Designing an antibody against the PB1 domain of auxin response factor 11

This site on the PB1 domain of Arabidopsis thaliana auxin response factor 11 mixes hydrophobic side chains, charges of both signs and exposed backbone. A binder, here an antibody Fv, has to cover the nonpolar surface while supplying partners for the polar groups it shields from water.

Target sequence: RSRIKVQMQGTAVGRAVDLTLLRSYDELIKELEKMFEIEGELSPKDKWAIVFTDDEGDRMLVGDDPWNEFCKMAKKLFIYPSDE

Starting antibody: VH: EVQLVESGGGLVQPGGSLRLSCAASGFTFRVASMNWVRQAPGKGLEWVGEIDILPGNVTTHYAESVKGRFTISRDDSKNSLYLQMNSLKTEDTAVYYCARQTFDIFGGEFLPLGFSPWGQGTTVTVSS VL: DIVMTQTPLSLSVTPGQPASISCKSSQSLVDSYGFTFLNWVLQKPGQSPQRLIYEASNRSSGVPDRFSGSGSGTDFTLKISRVEAEDVGVYYCMQTRQNTTFGQGTKLEIK

Folding the sequences together gives this model.
């Protein structure tokens, strides 16, 4: 749970992020943008969006929950194109 | 807590129309993939159709038995799923459930893990 | 459509005894990544369906460990190691590889 897998639509290569090293959604967004070389494209969500799944496979939006609750729930993240 | 509540069932004559609703709460509806499943009296489960909004597009698929007669839609501002049923037949008599598809993420794709949760169902009776 | 065939269609089991339900699909439910599109659903008397097993062998939250799923390809099995009174209902296998289809259901009763 400390390290969760992150995938971007259209790539087979997954990455991982350690949520215990981050303190906020802002830090998560910056780390993901750097990781996938899409700086500035997740915030303010112009081109890409992020969803996550929990252990039961529930698909949810990143940012809708308090950070600490998100960290407890998140199993995998998925970055996909926004309708913009 | 996560809930799905169907409504709009009732008695309708063959050839008539009916619109079912499914109210969702406790989860992020606007990124959820939703399904309708029906169960005729004393019979098993039969999938009716699905609506999925990811990745960035709305897609629908229907069972052959209802294609062209039933339409699934959603209103994300109301957290609601709909099933418009036209040209109803006696064979459409059933309890109708809405259900949410769950997913794993693998290989850059969402992979379906089956439905959770299911609503309580709403009864449609098509009879003269 | 992928046809799902369950056997038996009805089971009557003494409490504490095991039960086994077979499900066969007309096409493989395993993709090239090894993902298995087979689920089991339980409908208790008077209730709506609920997911029991996903991806052939994973129990949903709150499902007792006396339930286990196995199988691959086209042949799948749900086992209950010790049947209890609360396990009565109709069990369906379900595939999600294509447009969703269900088996006919297996009614489990206590004798």
């Amino acid at each position: 749970r400390s390290r969760i897998k992150v995938q971007m639509q259209g790539t087979a290569v997954g990455r991982a992020v350690d949520l215990t090293l981050l303190r906020s959604y802002d830090e998560l967004i910056k780390e993901l943008e750097k990781m996938f070389e899409i700086e500035g494209e997740l915030s303010p969500k112009d081109k890409w969006a992020i969803v996550f799944t929990d252990d039961e496979g529930d698909r949810m939006l990143v940012g809708d929950d308090p950070w600490n609750e998100f960290c407890k729930m998140a199993k995998k993240l998925f970055i996909y194109p926004s309708d913009e | 807590e996560v809930q799905l509540v169907e409504s709009g069932g009732g008695l309708v004559q063959p050839g008539g129309s009916l619109r079912l609703s499914c109210a969702a709460s406790g989860f992020t509806f606007r990124v959820a993939s939703m399904n309708w499943v029906r169960q005729a009296p004393g019979k098993g489960l039969e999938w009716v159709g699905e609506i999925d909004i990811l990745p960035g597009n709305v897609t629908t698929h229907y069972a052959e038995s209802v294609k062209g007669r039933f339409t699934i839609s959603r209103d994300d501002s109301k957290n609601s799923l709909y099933l418009q049923m036209n040209s109803l037949k006696t064979e459409d008599t059933a309890v109708y459930y809405c259900a949410r598809q769950t997913f794993d993420i693998f290989g850059g794709e969402f992979l379906p893990l089956g439905f959770s949760p299911w609503g309580q169902g709403t009864t449609v009776t098509v009879s003269s | 459509d992928i046809v799902m065939t369950q056997t038996p269609l009805s089971l009557s089991v003494t409490p504490g005894q095991p039960a086994s339900i077979s499900c066969k699909s007309s096409q493989s439910l395993v993709d090239s990544y090894g993902f298995t599109f087979l689920n089991w659903v339980l409908q208790k008397p008077g209730q709506s369906p609920q997911r029991l097993i996903y991806e052939a062998s994973n129990r949903s939250s709150g499902v007792p460990d006396r339930f286990s799923g196995s199988g691959s390809g086209t042949d799948f099995t749900l086992k209950i190691s010790r049947v209890e009174a609360e396990d009565v209902g109709v069990y369906y296998c379900m595939q999600t590889r294509q447009n969703t289809t269900f088996g006919q259901g297996t009614k489990l009763e206590i004798k």

Residues are numbered sequentially along each chain, not by an antibody scheme. All structures and binding effects here are computed and await testing at the bench. Each variant is built on and compared with the working design, the best so far.

1. Problem: What do heavy-chain Asp104→Pro and Phe106→His do together in CDR-H3? Solution: They are predicted to weaken binding greatly. Originally Asp104 forms a salt bridge with target Lys76, and Phe106 grazes target Gln7. The variant cannot be placed reliably, so its contacts are unknown, and neither substitution can be singled out.

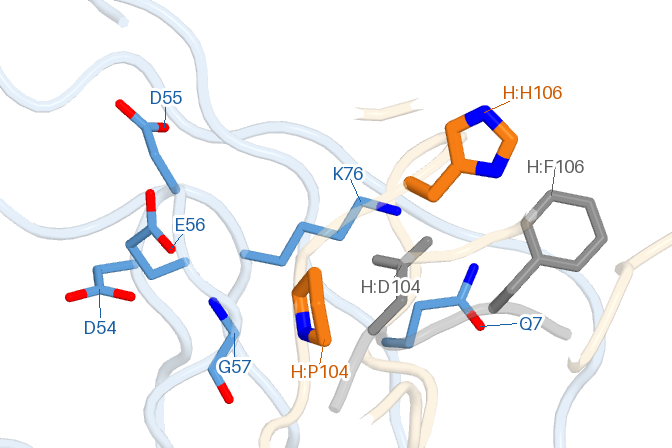
Heavy-chain Asp104→Pro and Phe106→His are overlaid on the earlier pose near target Gln7 and Lys76, with old side chains gray, new ones orange and target residues blue. Only one of the repeated predictions is pictured each time, with dashes for its possible hydrogen bonds; the discussion ignores those that don't recur across predictions.

2. Problem: How do heavy-chain Thr102→Leu and Phe110→Tyr fare in CDR-H3? Solution: The pair scores about level with the working design and is dropped. Leu102 adds target Asp58 to threonine's contact with Gly57, while Tyr110 covers target Val51, Arg59 and Phe78 as phenylalanine does. Light-chain Arg51 loses its bonds to target Glu56.

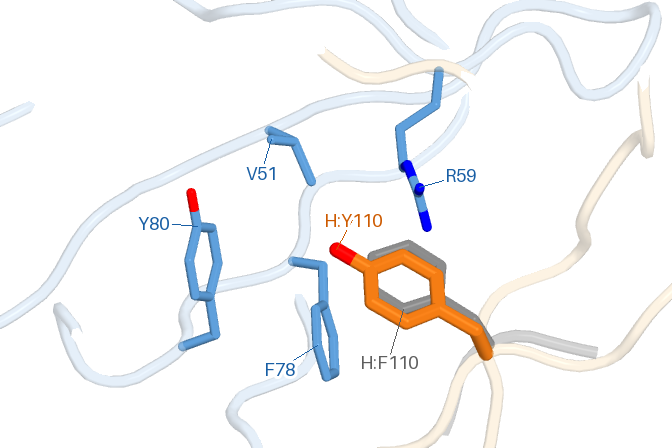
Heavy-chain Phe110→Tyr is shown with target Val51, Arg59, Phe78 and Tyr80.

3. Problem: What does heavy-chain Thr102→Leu do alone? Solution: It gives a large predicted gain and enters the working design. Leucine again spans target Gly57 and Asp58, and heavy-chain Leu54 reaches target Val51. Better packing seems to outweigh the lost bonds between light-chain Arg51 and target Glu56. By inference, Tyr110 cancels this benefit in variant 2.

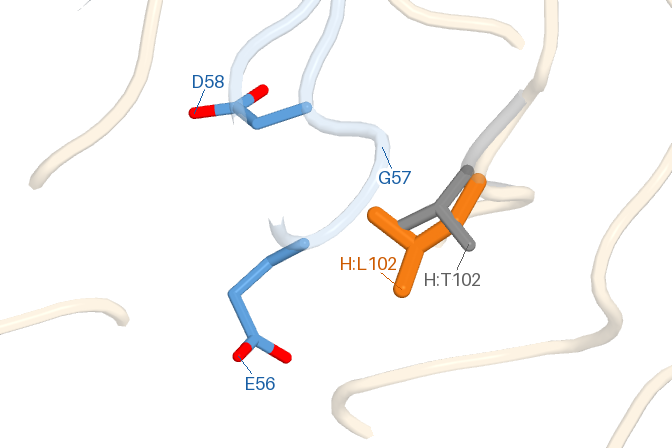
Heavy-chain Thr102→Leu is shown with target Glu56, Gly57 and Asp58.

4. Problem: What follows from heavy-chain Ser33→Ala in CDR-H1? Solution: It is predicted to strengthen binding and is carried forward. Both residues only brush target Arg59, so the contacts do not explain why removing the hydroxyl helps.

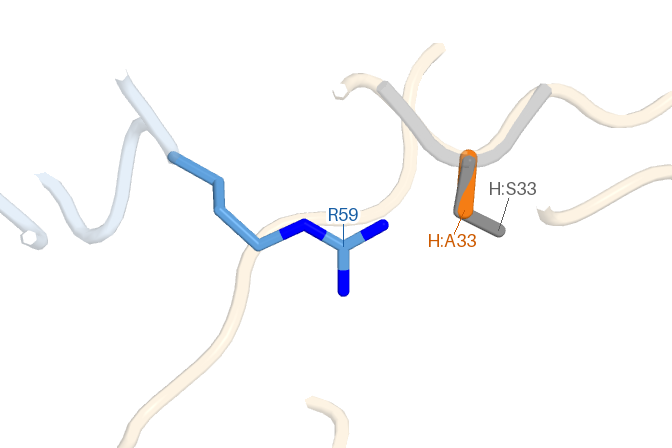
Heavy-chain Ser33→Ala appears beside target Arg59.

5. Problem: How does heavy-chain Asp52→Tyr fare in CDR-H2? Solution: It scores far below the working design. Aspartate pairs with the positive charge of target Arg59, which a bulky, neutral tyrosine cannot do. That is a likely cause, although the variant has no dependable modelled pose.

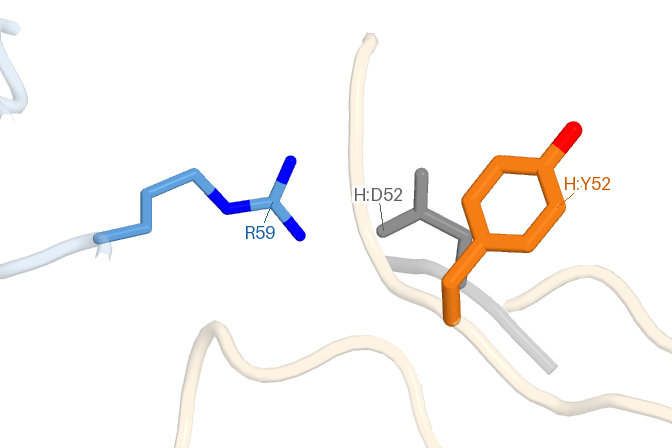
Heavy-chain Asp52→Tyr is drawn with target Arg59.

6. Problem: What happens with heavy-chain Leu102→Pro? Solution: The result is a predicted loss, so leucine stays. Proline still rests against target Gly57, and light-chain Arg51 regains its salt bridge to target Glu56. The short, rigid ring may cover this surface less well or constrain the loop.

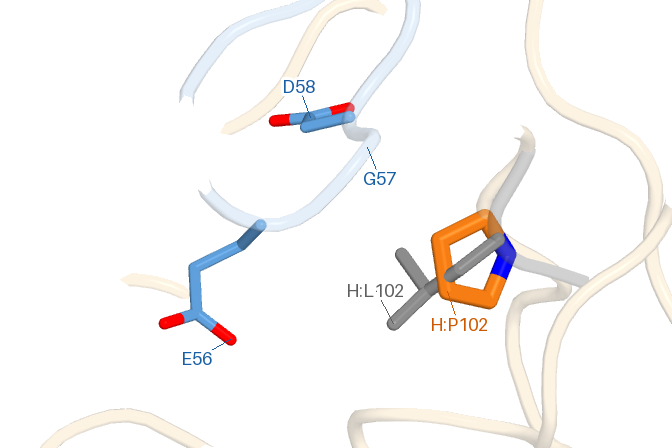
Heavy-chain Leu102→Pro appears near target Glu56, Gly57 and Asp58.

7. Problem: What is the effect of heavy-chain Val31→Tyr in CDR-H1? Solution: It underperforms badly in silico. Tyrosine keeps the backbone hydrogen bond to target Arg59 and the contact with Leu61 but loses Met60. Heavy-chain Thr28 and Arg30 also leave target Leu61, suggesting that the ring displaces the loop. A new salt bridge from heavy-chain Arg100 to target Glu56 does not compensate.

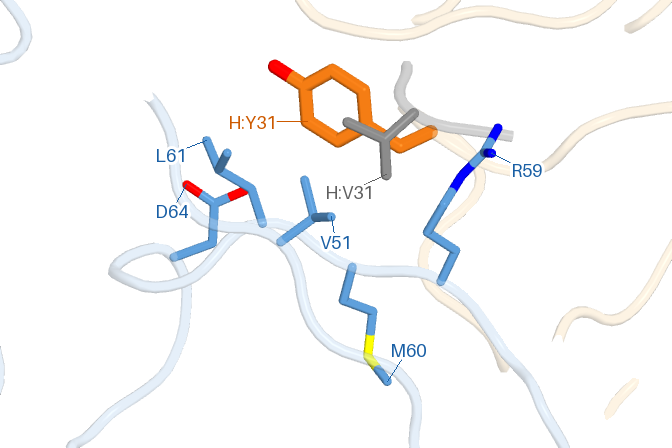
Heavy-chain Val31→Tyr is shown with target Arg59, Met60 and Leu61.

8. Problem: How do heavy-chain Ala33→Ser in CDR-H1 and Val58→Thr in CDR-H2 combine? Solution: They score below the working design. Residue 33 still skims target Arg59, and neither side chain at heavy-chain 58 makes lasting contact. Elsewhere, heavy-chain Gly108 loses its hydrogen bonds to target Gly10 and Thr11. Undoing variant 4 probably contributes, while threonine's share is unknown.

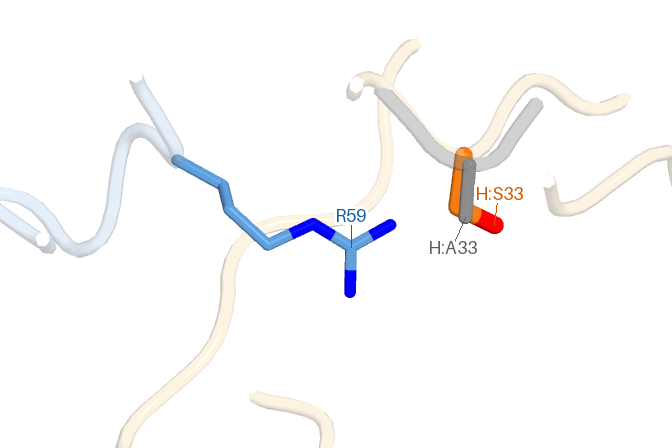
Heavy-chain Ala33→Ser appears beside target Arg59.

9. Problem: What does heavy-chain Leu102→Asn do? Solution: It brings a large predicted loss. Asparagine keeps the contact with target Gly57 and hydrogen bonds to the Glu56 backbone, and the light chain gains polar contacts nearby. However, heavy-chain Leu54 and Pro55 lose their packing on target Val51 and Tyr80, respectively. Taken with threonine and proline, this suggests that the position prefers a sizeable nonpolar side chain.

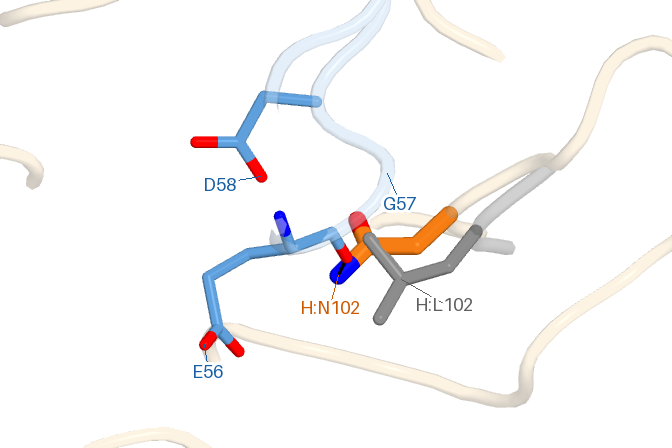
Heavy-chain Leu102→Asn is drawn with target Glu56, Gly57 and Asp58.

10. Problem: How does heavy-chain Phe110→Tyr fare alone? Solution: It is predicted to weaken binding sharply, consistent with variants 2 and 3. Both rings lie against target Val51, Arg59 and Phe78, though heavy-chain Gly108 loses its hydrogen bond to target Gly10. The added hydroxyl may be costly to bury in this largely nonpolar patch.

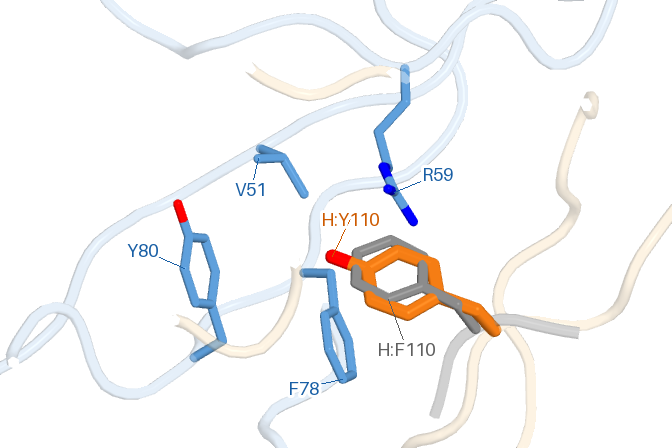
Heavy-chain Phe110→Tyr appears among target Val51, Arg59, Phe78 and Tyr80.

11. Problem: What comes of heavy-chain Asp104→Tyr? Solution: The variant scores far below the working design. The salt bridge to target Lys76 disappears, and tyrosine finds no stable partner. Neighbouring heavy-chain Ile105 trades target Gln7 for Phe52. The negative charge appears to help anchor this part of CDR-H3.

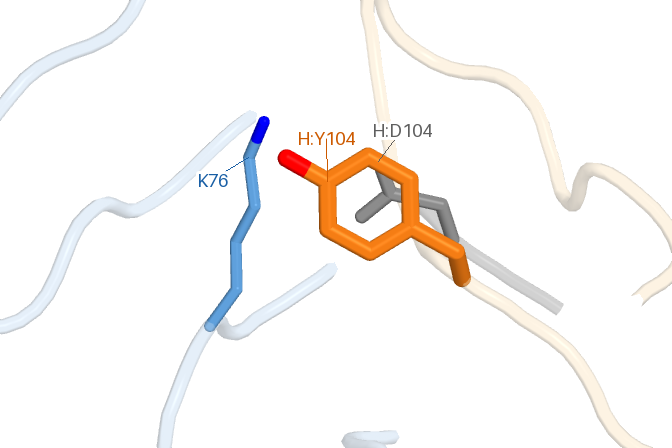
Heavy-chain Asp104→Tyr is shown with target Lys76.

12. Problem: What does heavy-chain Arg100→Asn do in CDR-H3? Solution: Predicted binding is essentially unchanged, and arginine stays. Its packing and salt bridge with target Asp58 give way to a glancing contact, while heavy-chain Val31 picks up target Val51. This bridge may only just repay the cost of stripping water from its charges.

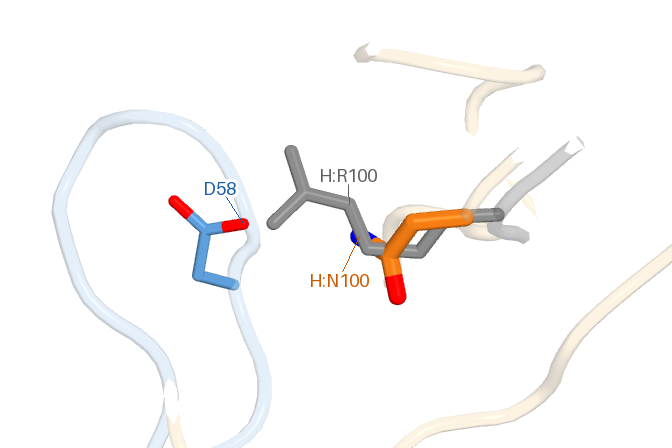
Heavy-chain Arg100→Asn appears beside target Asp58.

13. Problem: How do heavy-chain Gly108→Asp in CDR-H3 and light-chain Tyr33→Leu in CDR-L1 fare together? Solution: They underperform by a wide margin in silico. The Gly108 backbone hydrogen bonds to target Gln7, Gly10 and Thr11, whereas aspartate merely grazes target Gln7 and Phe78. Heavy-chain Gly107 also releases target Gln7, and light-chain residue 33 loses a faint contact with target Ala12. The lost hydrogen bonds are a plausible cause, but the substitutions are not tested separately.

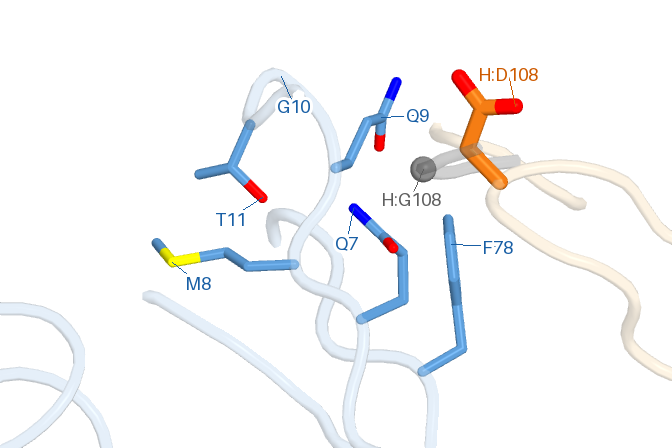
Heavy-chain Gly108→Asp is drawn with target Gln7, Gly10, Thr11 and Phe78.

14. Problem: What do heavy-chain Arg30→Val in CDR-H1 and Phe103→His in CDR-H3 do together? Solution: The variant outperforms the working design in silico and replaces it. Val30 gives up arginine's salt bridge to target Asp64 and hardly reaches Leu61. His103 preserves the backbone hydrogen bond with target Gly57 and the packing on Arg59, and heavy-chain Asn57 gains a backbone hydrogen bond to target Asp83. These contacts do not clearly explain the gain, which cannot be assigned to either substitution.

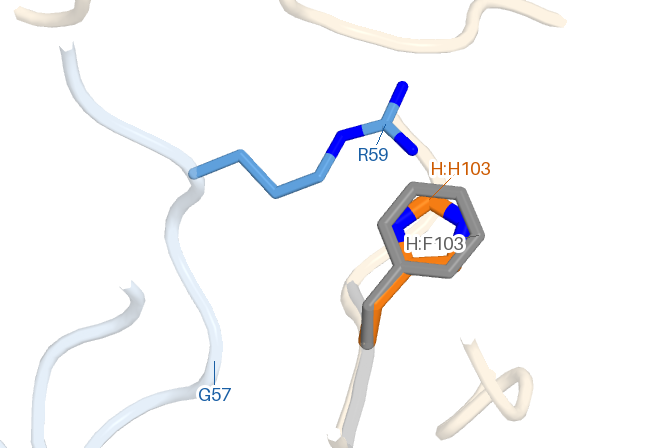
Heavy-chain Phe103→His is shown with target Gly57 and Arg59.

15. Problem: What happens with heavy-chain Val31→Trp? Solution: A large predicted loss follows. Tryptophan retains target Met60, Leu61 and the backbone hydrogen bond to Arg59, but stops packing on that arginine. Heavy-chain Thr28 leaves target Leu61, and CDR-H2 contacts rearrange. Like tyrosine, tryptophan seems too large here.

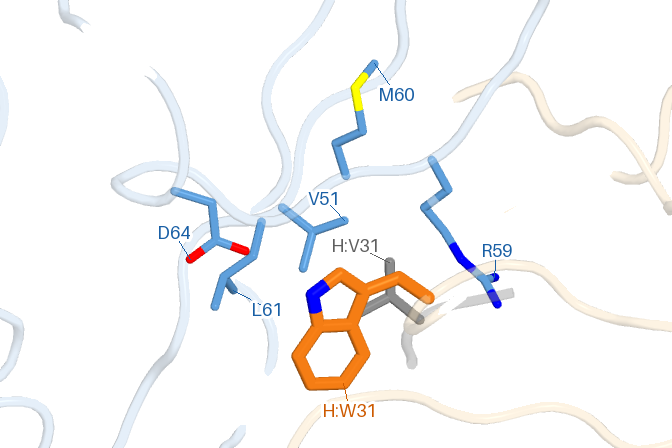
Heavy-chain Val31→Trp appears near target Arg59, Met60 and Leu61.

16. Problem: What is the effect of heavy-chain Gly108→Arg? Solution: It is predicted to weaken binding greatly. Arginine leans on target Thr11 but forfeits glycine's backbone hydrogen bonds to target Gln7 and Gly10. Together with variant 13, this suggests that a side chain here prevents the close approach those bonds need.

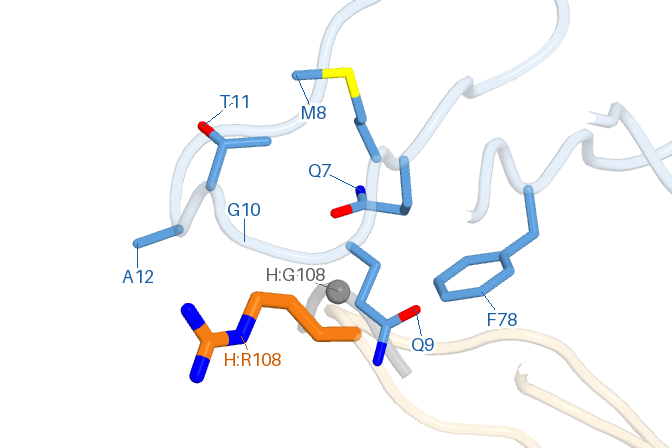
Heavy-chain Gly108→Arg is drawn with target Gln7, Gly10 and Thr11.

17. Problem: How does heavy-chain Leu54→Trp fare in CDR-H2? Solution: It scores far below the working design. Leucine fits against target Val51, Arg59 and Tyr80, whereas tryptophan keeps only Tyr80 and shifts to target Gln9 and Phe78. Heavy-chain His103 also loses target Arg59, so the larger ring probably disturbs the fit around that arginine.

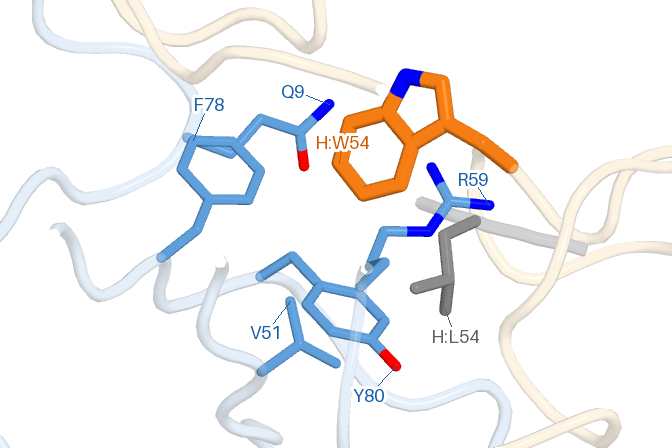
Heavy-chain Leu54→Trp appears among target Gln9, Val51, Arg59, Phe78 and Tyr80.

18. Problem: What does heavy-chain Gly107→Ala do in CDR-H3? Solution: It is roughly neutral in silico, and glycine stays. Alanine keeps the backbone hydrogen bond to target Gln7 and adds contact with target Ala12, while heavy-chain Asn57 loses its bond to target Asp83. A methyl group seems to fit without net benefit.

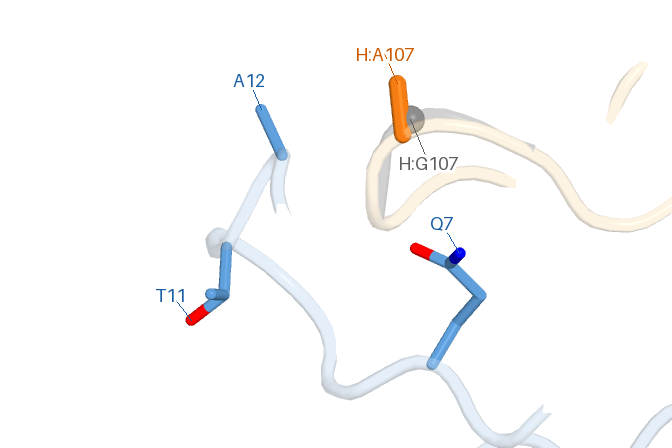
Heavy-chain Gly107→Ala is shown with target Gln7, Thr11 and Ala12.

The best design overall is variant 14, which carries heavy-chain Arg30→Val, Ser33→Ala, Thr102→Leu and Phe103→His. It scores far above the starting antibody and has a confidently modelled interface.

Final antibody: VH: EVQLVESGGGLVQPGGSLRLSCAASGFTFVVAAMNWVRQAPGKGLEWVGEIDILPGNVTTHYAESVKGRFTISRDDSKNSLYLQMNSLKTEDTAVYYCARQLHDIFGGEFLPLGFSPWGQGTTVTVSS VL: DIVMTQTPLSLSVTPGQPASISCKSSQSLVDSYGFTFLNWVLQKPGQSPQRLIYEASNRSSGVPDRFSGSGSGTDFTLKISRVEAEDVGVYYCMQTRQNTTFGQGTKLEIK

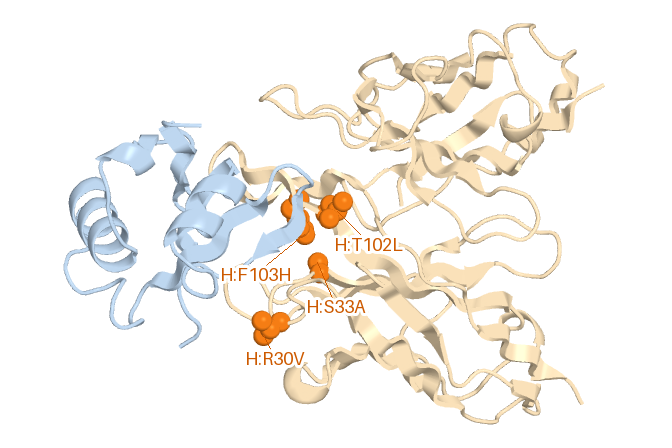
The whole final complex shows the target in pale blue and the antibody in pale orange, with side chains that differ from the start as orange spheres.

The predictions favor a binder that surrounds target Arg59 and its hydrophobic neighbours. On the heavy chain, that means a negative charge at 52, a compact valine at 31, leucine at 54 and phenylalanine at 110. They also favor heavy-chain Leu102 against target Gly57, heavy-chain Asp104 opposite target Lys76, and glycine at heavy-chain 108 for backbone bonding to target Gln7 and Gly10. Heavy-chain Ile105 packs broadly but is never varied.

Heavy-chain position 33 does better with alanine than serine, while Val30 and His103 are supported only as a pair. Heavy-chain positions 100 and 107 tolerate asparagine and alanine, respectively. On the same chain, the predictions argue against bulky aromatics at 31 or 54, a hydroxyl on the ring at 110, small polar residues or proline at 102, charged side chains at 108, and giving up the carboxylates at 52 and 104.